# Antibody Fv variants against a Bradyrhizobium DUF3253 protein

This site on the DUF3253 domain-containing protein from Bradyrhizobium confronts a binder with mixed chemistry: an arginine-rich helix, a leucine and tyrosine patch leading into a loop, and several glutamates.

Target sequence: MKNPSPGMRRALRQAQLYGHLLVRNDRLYYPGGNHPICSVQVAREMVRSGWLRSQGGEYEITPEGQFAAETELSR

Starting Fv: VH: QVQLVQSGAEVKKPGSSVKVSCKASGYTFSNSFISWVRQAPGQGLEYLGIIDIEFGPSNYNEKFKGRVTITADKSTSTAYMELSSLRSEDTAVYYCARGLGYYGGLSGYFDVWGQGTMVTVSS VL: DVVMTQSPLSLPVTLGQPASISCRSSQSLLYSYGDNALYWFQQRPGQSPRRLIYKTSDRDSGVPDRFSGSGSGTDFTLKISRVEAEDVGVYYCMQSRRVPATFGQGTKLEIK

A model of the two together, with the target as the first chain:
């Protein structure tokens, strides 16, 4: 399992915070947001990594994604 | 111990702004979240917004229509909430609350609260 | 917004007797992997809220085991097996499944 990029970590933190991410125009958004977080292509990579799950037209974080988003915290 | 210490009470006139501070100690501030919640006298709790300290502002409750600004200063481990165009119905105790330095999934939401800051808006 | 509805809003209880507080959400709080984003807070008179329970049933450190949470989806319950004088205060449920985070109206627990 690879470590998420900074952009992926940000997306995973937003998914955890909001409970889900929405898809609009091939990009992911937090609910109510006007700025894209990442592309759907990047989201699919996170699904393949087991960090996100596609559910009912949305993306939600998995327990594996929660752990991956915590990388390199204080030791 | 993990602690959030807020600035003191404020008395404000309608139309002005207030900025409340929330100083964190006892944990890694720079990769955590800080939320703001208020409670009008005799009323329940109302979410204002949250900041992702690591990546910057994340979200504000739409009810406030851009009147709320949440910021942070990593060098002083302090988060701020500013509410502009104050109205009498903004009279409330304002609380900050945090997430953990690692997210711990659902265990990271609102686990530690500041002591509260009373903001009174009157003529 | 997800509406959180608590019952009862006022709860007088005899010392040493059990207490039960219901919380109902207008939308499911369940993640596909099985956890619910449901929390319980206690606010003693004149104090800040204190988190008691996260993930429906997980007690925070230092919370007595007489507090327990249960439920799933849209229906949740906080129970106190034996009410003590220090339990007086207002109890709130909260959800974080959808933004904005929303709280129940509060249940005021009093000793009768």
């Amino acid at each position: 399992m690879k470590n998420p990029s900074p952009g992926m970590r940000r997306a995973l933190r937003q998914a955890q915070l909001y409970g889900h991410l929405l898809v609009r125009n091939d990009r992911l958004y937090y609910p109510g947001g006007n700025h894209p977080i990442c592309s759907v292509q990047v989201a699919r990579e996170m699904v393949r990594s087991g960090w996100l799950r596609s559910q009912g037209g949305e993306y939600e974080i998995t327990p594996e994604g929660q752990f991956a988003a915590e990388t390199e915290l204080s030791r | 111990q993990v602690q959030l210490v807020q600035s003191g009470a404020e008395v404000k006139k309608p139309g002005s702004s207030v900025k409340v501070s929330c100083k964190a100690s006892g944990y890694t501030f720079s990769n955590s979240f800080i939320s703001w919640v208020r409670q009008a006298p005799g009323q329940g709790l109302e979410y204002l917004g949250i900041i992702d300290i690591e990546f910057g502002p994340s979200n504000y409750n739409e009810k406030f229509k851009g009147r709320v600004t949440i910021t942070a200063d990593k060098s002083t481990s302090t988060a701020y909430m500013e509410l502009s165009s104050l109205r009498s119905e903004d009279t409330a105790v304002y609380y900050c609350a945090r997430g953990l330095g690692y997210y711990g999934g659902l265990s990271g939401y609102f686990d530690v609260w500041g002591q509260g800051t009373m903001v009174t808006v009157s003529s | 917004d997800v509406v959180m509805t608590q019952s009862p809003l006022s709860l007088p209880v005899t010392l040493g007797q059990p207490a039960s507080i219901s919380c109902r959400s207008s939308q499911s709080l369940l993640y596909s992997y099985g956890d619910n984003a449901l929390y319980w807070f206690q606010q003693r008179p004149g104090q800040s809220p204190r988190r008691l329970i996260y993930k429906t049933s997980d007690r925070d450190s230092g919370v007595p085991d007489r507090f327990s949470g249960s439920g799933s989806g849209t229906d949740f319950t906080l129970k106190i097996s034996r009410v003590e004088a220090e339990d007086v205060g207002v109890y709130y449920c909260m959800q974080s499944r959808r933004v904005p985070a929303t709280f129940g109206q509060g249940t005021k627990l009093e000793i009768k």

All structures and binding outcomes here are computed, not measured. Numbering is sequential along each chain and follows no antibody scheme. Binder residues are marked VH or VL, and unmarked residues are the target's. Each mutant is made from and compared with the template, the best design so far.

1. Once arginine replaces VH Ser58, proline VH Gly104 and leucine VL Arg98, the predicted interaction is severely undermined. In the template, the VH Gly104 backbone hydrogen-bonds to Glu70, VL Arg98 bonds to and rests against His20, and VH Ser58 has no steady contact. The mutant cannot be placed reliably, so the cause is unresolved.

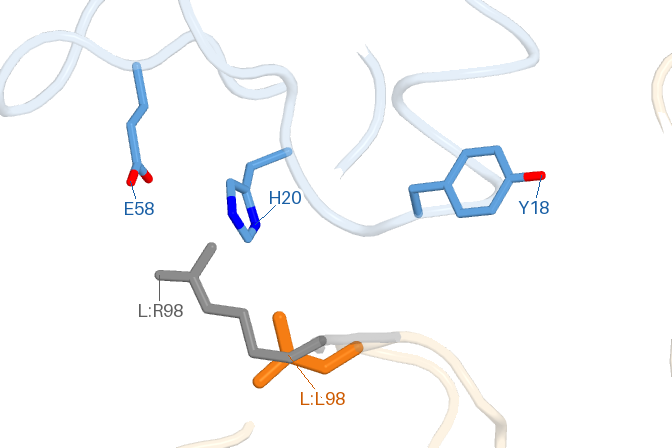
Leucine in place of VL Arg98, near Tyr18, His20 and Glu58, with the old side chain gray, the new orange and target residues blue. Throughout, dashed lines are the polar contacts of just the one model drawn; some don't hold up in repeat predictions, and the text doesn't count them.

2. Aspartate in place of VH Tyr103 leaves predicted affinity about as it is. The tyrosine's packing and backbone hydrogen bond with Glu70 give way to a glancing contact with Arg75, while VH Tyr102 leaves Glu70 and VL Ser32 leaves Gln55. These contacts seem to count for little. The template stays.

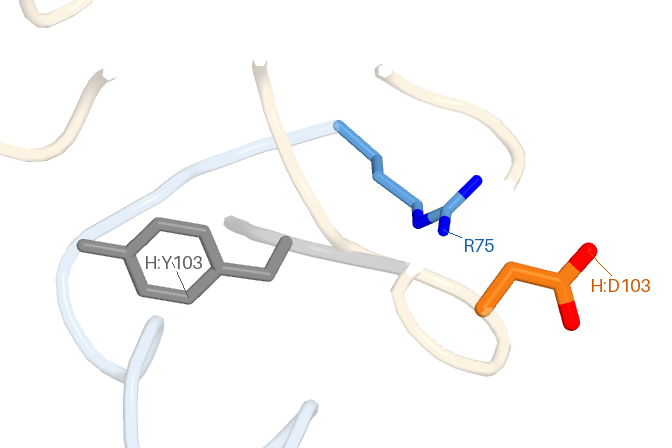
Aspartate in place of VH Tyr103, near Arg75, with the old binder overlaid on the new pose.

3. Under the mutant with threonine in place of VH Ser58, phenylalanine of VH Tyr109 and leucine of VL Tyr31, binding is predicted to be disfavoured. The template's VH Tyr109 hydrogen-bonds to the Gln16 backbone, and VL Tyr31 lies against Gly19 and Glu60. Losing a hydroxyl or a flat ring may matter, but there is no dependable structure to check.

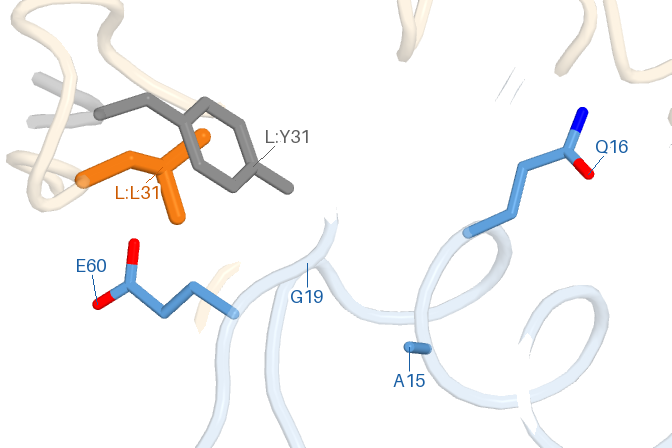
Leucine in place of VL Tyr31, near Ala15, Gln16, Gly19 and Glu60.

4. Carrying tryptophan in place of VH Asp52 and asparagine in place of VL Tyr33, the binder forms a far weaker predicted interaction. VH Asp52 normally makes a salt bridge with Arg13, while VL Tyr33 covers Thr62 and Pro63 and hydrogen-bonds to Gln66. The new contacts are uncertain, though neutral tryptophan cannot supply that charge pair.

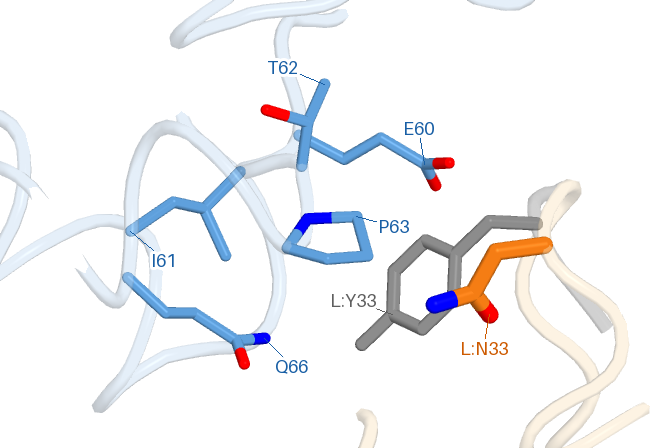
Asparagine in place of VL Tyr33, overlaid on the template's pose near Thr62, Pro63 and Gln66.

5. Against the template, tyrosine in place of VH Phe33, phenylalanine of VL Tyr31 and tyrosine of VL Ala101 are predicted to make a better binder. VH Tyr33 still leans on Arg13, adding a hydrogen bond to its backbone and contact with Leu17. VL Tyr101 bonds to the Leu17 backbone, where alanine has no steady contact. VL Phe31 keeps the old packing, and VH Tyr102 leaves Glu70. The new hydroxyls plausibly help, though neither is tested alone. All three mutations enter the template.

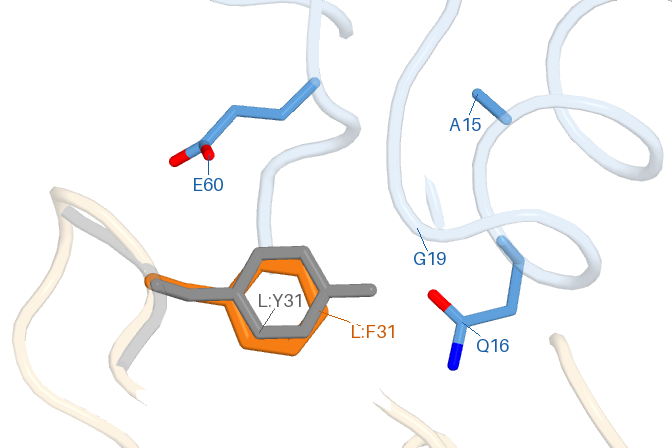
Phenylalanine in place of VL Tyr31, near Ala15, Gln16, Gly19 and Glu60.

6. Once methionine replaces VH Thr28, tryptophan VH Asp52 and lysine VL Tyr33, the modelled interaction is badly undermined. VH Thr28 has no steady partner, so suspicion falls on removing the Arg13 salt bridge and the ring over Thr62 and Pro63. No trustworthy pose emerges to confirm this.

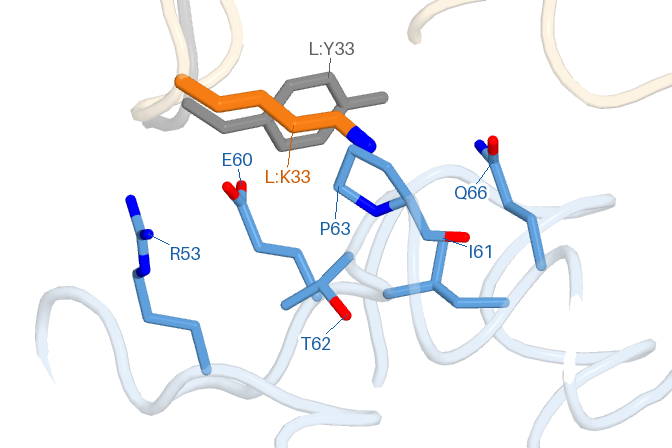
Lysine in place of VL Tyr33, overlaid on the template's pose near Thr62, Pro63 and Gln66.

7. Tyrosine in place of VH Ser30, with leucine in place of VL Arg98, greatly weakens predicted affinity. Arginine rests against His20, whereas leucine only grazes Leu17 through His20. Hydrogen bonds appear from VH Tyr30 to the Leu73 backbone and from the VH Ser58 backbone to Tyr18. Losing arginine may outweigh them, but the contacts hardly explain so large a drop.

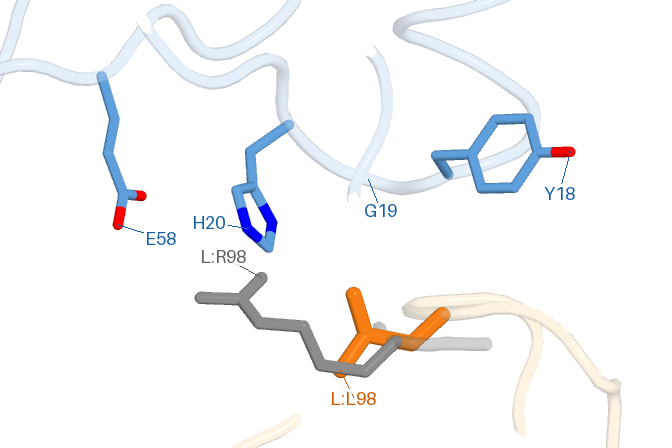
Leucine in place of VL Arg98, near Tyr18, Gly19, His20 and Glu58.

8. With glutamine in place of VH Asn31, leucine of VH Asn59 and histidine of VL Arg98, binding is expected to be disfavoured. The VH positions keep their respective contacts with Arg13 and Tyr18. VL His98 loses hold of His20, and VH Tyr33 loses its bond to the Arg13 backbone. Histidine may lack the reach needed here.

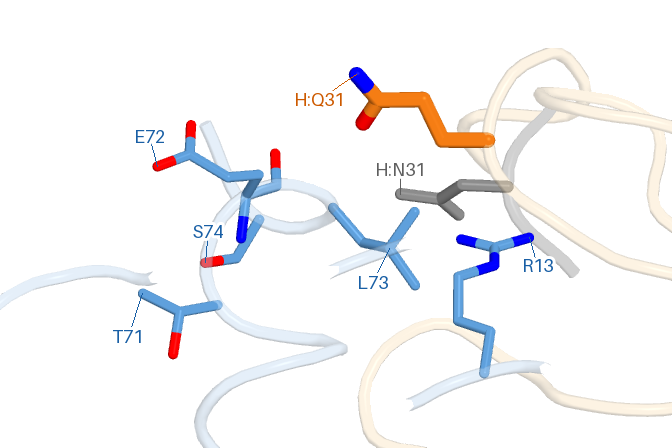
Glutamine in place of VH Asn31, near Arg13 and Thr71 through Ser74.

9. Carrying aspartate in place of VH Tyr103 and leucine in place of VH Tyr109, the binder forms a weaker predicted interaction. Neither new residue holds the target, ending a faint Glu70 contact and the bond and packing at Gln16. VH Tyr33 gains a bond to Arg13 but leaves Leu17, and VH Asn31 loses its Arg13 bond. Since the aspartate alone is tolerated in mutant 2, the leucine is the likelier cause.

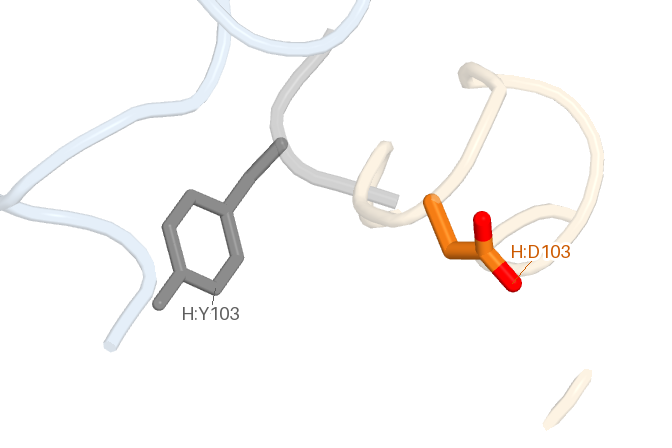
Aspartate in place of VH Tyr103, with the old binder overlaid on the new pose.

10. Against the template, aspartate in place of VH Thr28 and histidine in place of VH Tyr103 are predicted to leave binding about unchanged. Histidine brushes Glu70 just as tyrosine does. The aspartate sits near the like charge of Glu72, with no evident net cost, and VH Asn31 bonds to Arg13 by side chain instead of backbone. Neither mutation is kept.

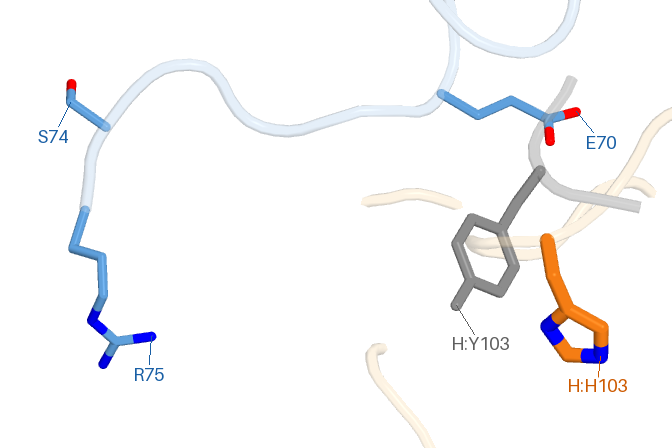
Histidine in place of VH Tyr103, near Glu70, Ser74 and Arg75.

11. Once phenylalanine replaces VH Tyr33, leucine VL Phe31 and phenylalanine VL Ala37, the predicted interaction is sharply undermined. VH Phe33 retains its packing but cannot bond to the Arg13 backbone. VL Leu31 only skims Gly19 and Glu60, while VL Phe37 newly meets Gly19. The pose shifts: VH Tyr103 and VH Tyr109 gain contacts, but VH Glu54 loses its Arg13 bridge, VL Tyr33 its Pro63 contact and VL Arg97 its Gly19 bond. Added bulk may displace the binder.

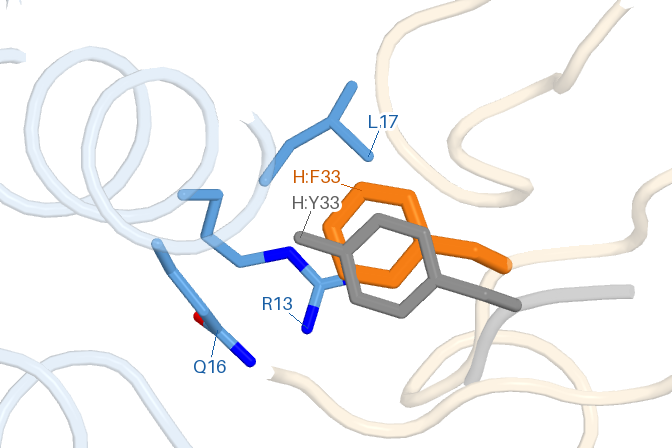
Phenylalanine in place of VH Tyr33, near Arg13, Gln16 and Leu17.

12. Aspartate in place of both VH Asn31 and VH Tyr103, with proline in place of VH Phe55, weakens predicted affinity by a wide margin. Proline gives up the ring's contacts with Arg9, Arg10 and Arg13, and neighbouring VH Glu54 loses its bridges to Arg9 and Arg13. VH Asp31 trades an Arg13 bond for Leu73 contact, while VH Asp103 still grazes Glu70. Disruption along the arginine helix probably dominates.

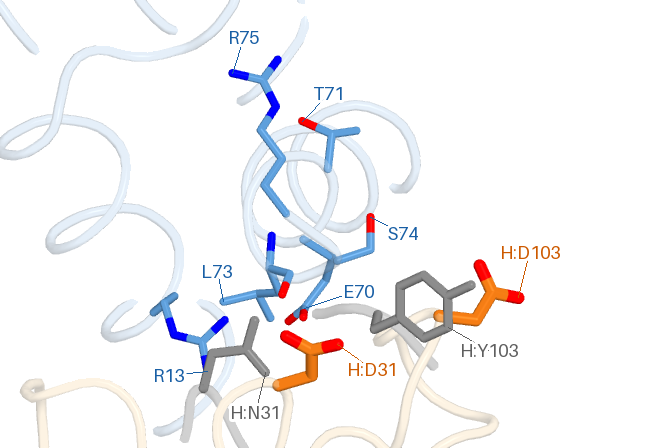
Aspartate in place of VH Asn31 and VH Tyr103, with Arg13, Glu70, Leu73 and nearby residues.

13. Under the mutant with valine in place of VH Tyr102 and tyrosine in place of VL Phe31, binding is predicted to be favoured. Valine just reaches Glu70, where tyrosine has no steady contact, and the restored VL Tyr31 covers Gly19 and Glu60 as phenylalanine does. These contacts do not explain the gain. Both mutations join the template.

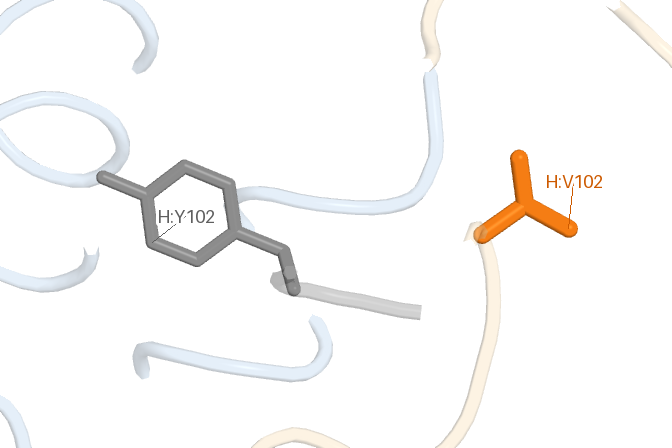
Valine in place of VH Tyr102, with the old binder overlaid on the new pose.

14. Carrying asparagine in place of VH Val102, aspartate of VH Gly104 and asparagine of VL Tyr101, the binder forms a much weaker modelled interaction. VL Asn101 loses the Leu17 backbone bond, and VH Asp104 loses glycine's light touch on Glu70. VH Asn102 skims Gln66 and Glu70, and VH Asn59 gains a bond to Tyr18. The lost bond and an added acid near Glu70 could both contribute.

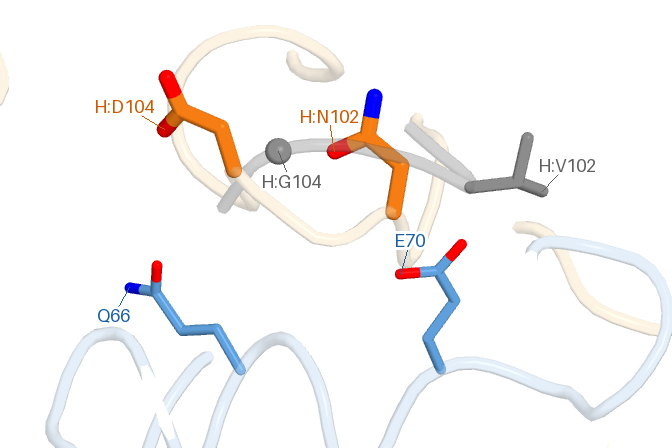
Asparagine in place of VH Val102 and aspartate in place of VH Gly104, near Gln66 and Glu70.

15. Against the template, aspartate in place of VH Pro57 is predicted to give a better binder. Proline has no steady contact, whereas aspartate forms a salt bridge with Arg10 and both hydrogen-bonds to and rests against Gln14. The gain belongs to this single mutation, probably because its carboxylate complements the basic helix. It is carried forward.

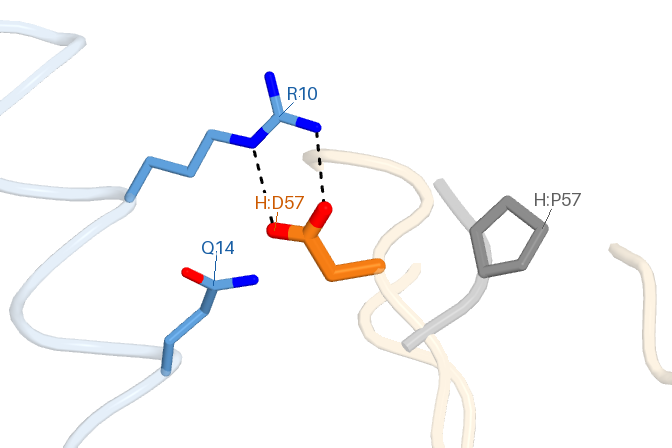
Aspartate in place of VH Pro57, near Arg10 and Gln14.

16. Once glutamate replaces VH Phe55, the predicted interaction is undermined. The ring spans Arg9, Arg10 and Arg13, but glutamate meets only Arg10 and forms no salt bridge. VH Tyr33 loses its Arg13 bond and VH Asp57 its Gln14 packing, although VH Glu54 and VH Gly104 gain contacts. A broad ring apparently suits this position better than another charge.

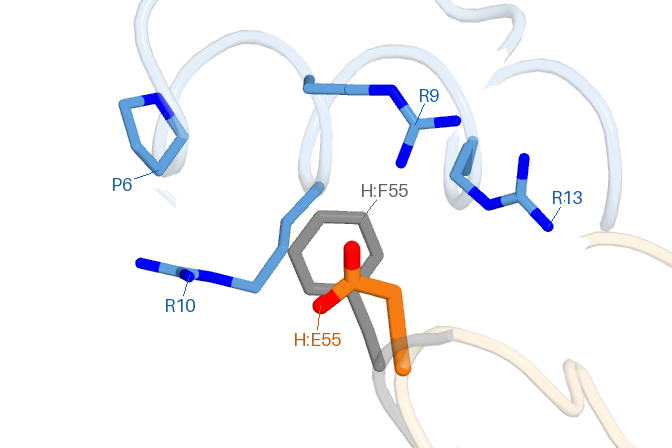
Glutamate in place of VH Phe55, near Pro6, Arg9, Arg10 and Arg13.

The best design is mutant 15, confidently modelled and predicted to bind far better than the start. It differs from the start by VH Tyr33, VH Asp57, VH Val102 and VL Tyr101.

Final Fv: VH: QVQLVQSGAEVKKPGSSVKVSCKASGYTFSNSYISWVRQAPGQGLEYLGIIDIEFGDSNYNEKFKGRVTITADKSTSTAYMELSSLRSEDTAVYYCARGLGVYGGLSGYFDVWGQGTMVTVSS VL: DVVMTQSPLSLPVTLGQPASISCRSSQSLLYSYGDNALYWFQQRPGQSPRRLIYKTSDRDSGVPDRFSGSGSGTDFTLKISRVEAEDVGVYYCMQSRRVPYTFGQGTKLEIK

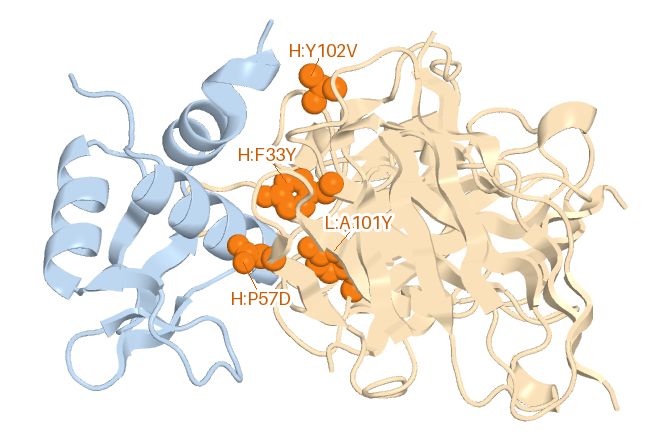
The final complex, with the target pale blue, the binder pale orange and side chains that differ from the start as orange spheres.

For the helix bearing Arg9, Arg10 and Arg13, the predictions favour acids at VH 52, 54 and 57 around an aromatic ring at VH 55. They favour tyrosines at VH 33, VH 109 and VL 101, which reach the backbone of Arg13, Gln16 and Leu17 respectively. Across Gly19, His20 and Glu60 through Pro63, the preferred designs keep aromatics at VL 31 and 33, serine at VL 32 and arginines at VL 97 and 98. VH 103 tolerates aspartate or histidine.

The predictions argue against glutamate at VH 55. Less firmly, because these mutations come in combinations, they also argue against tryptophan at VH 52, proline at VH 55, replacing VH Gly104 or VL Arg98, and exchanging the anchoring aromatics for smaller side chains.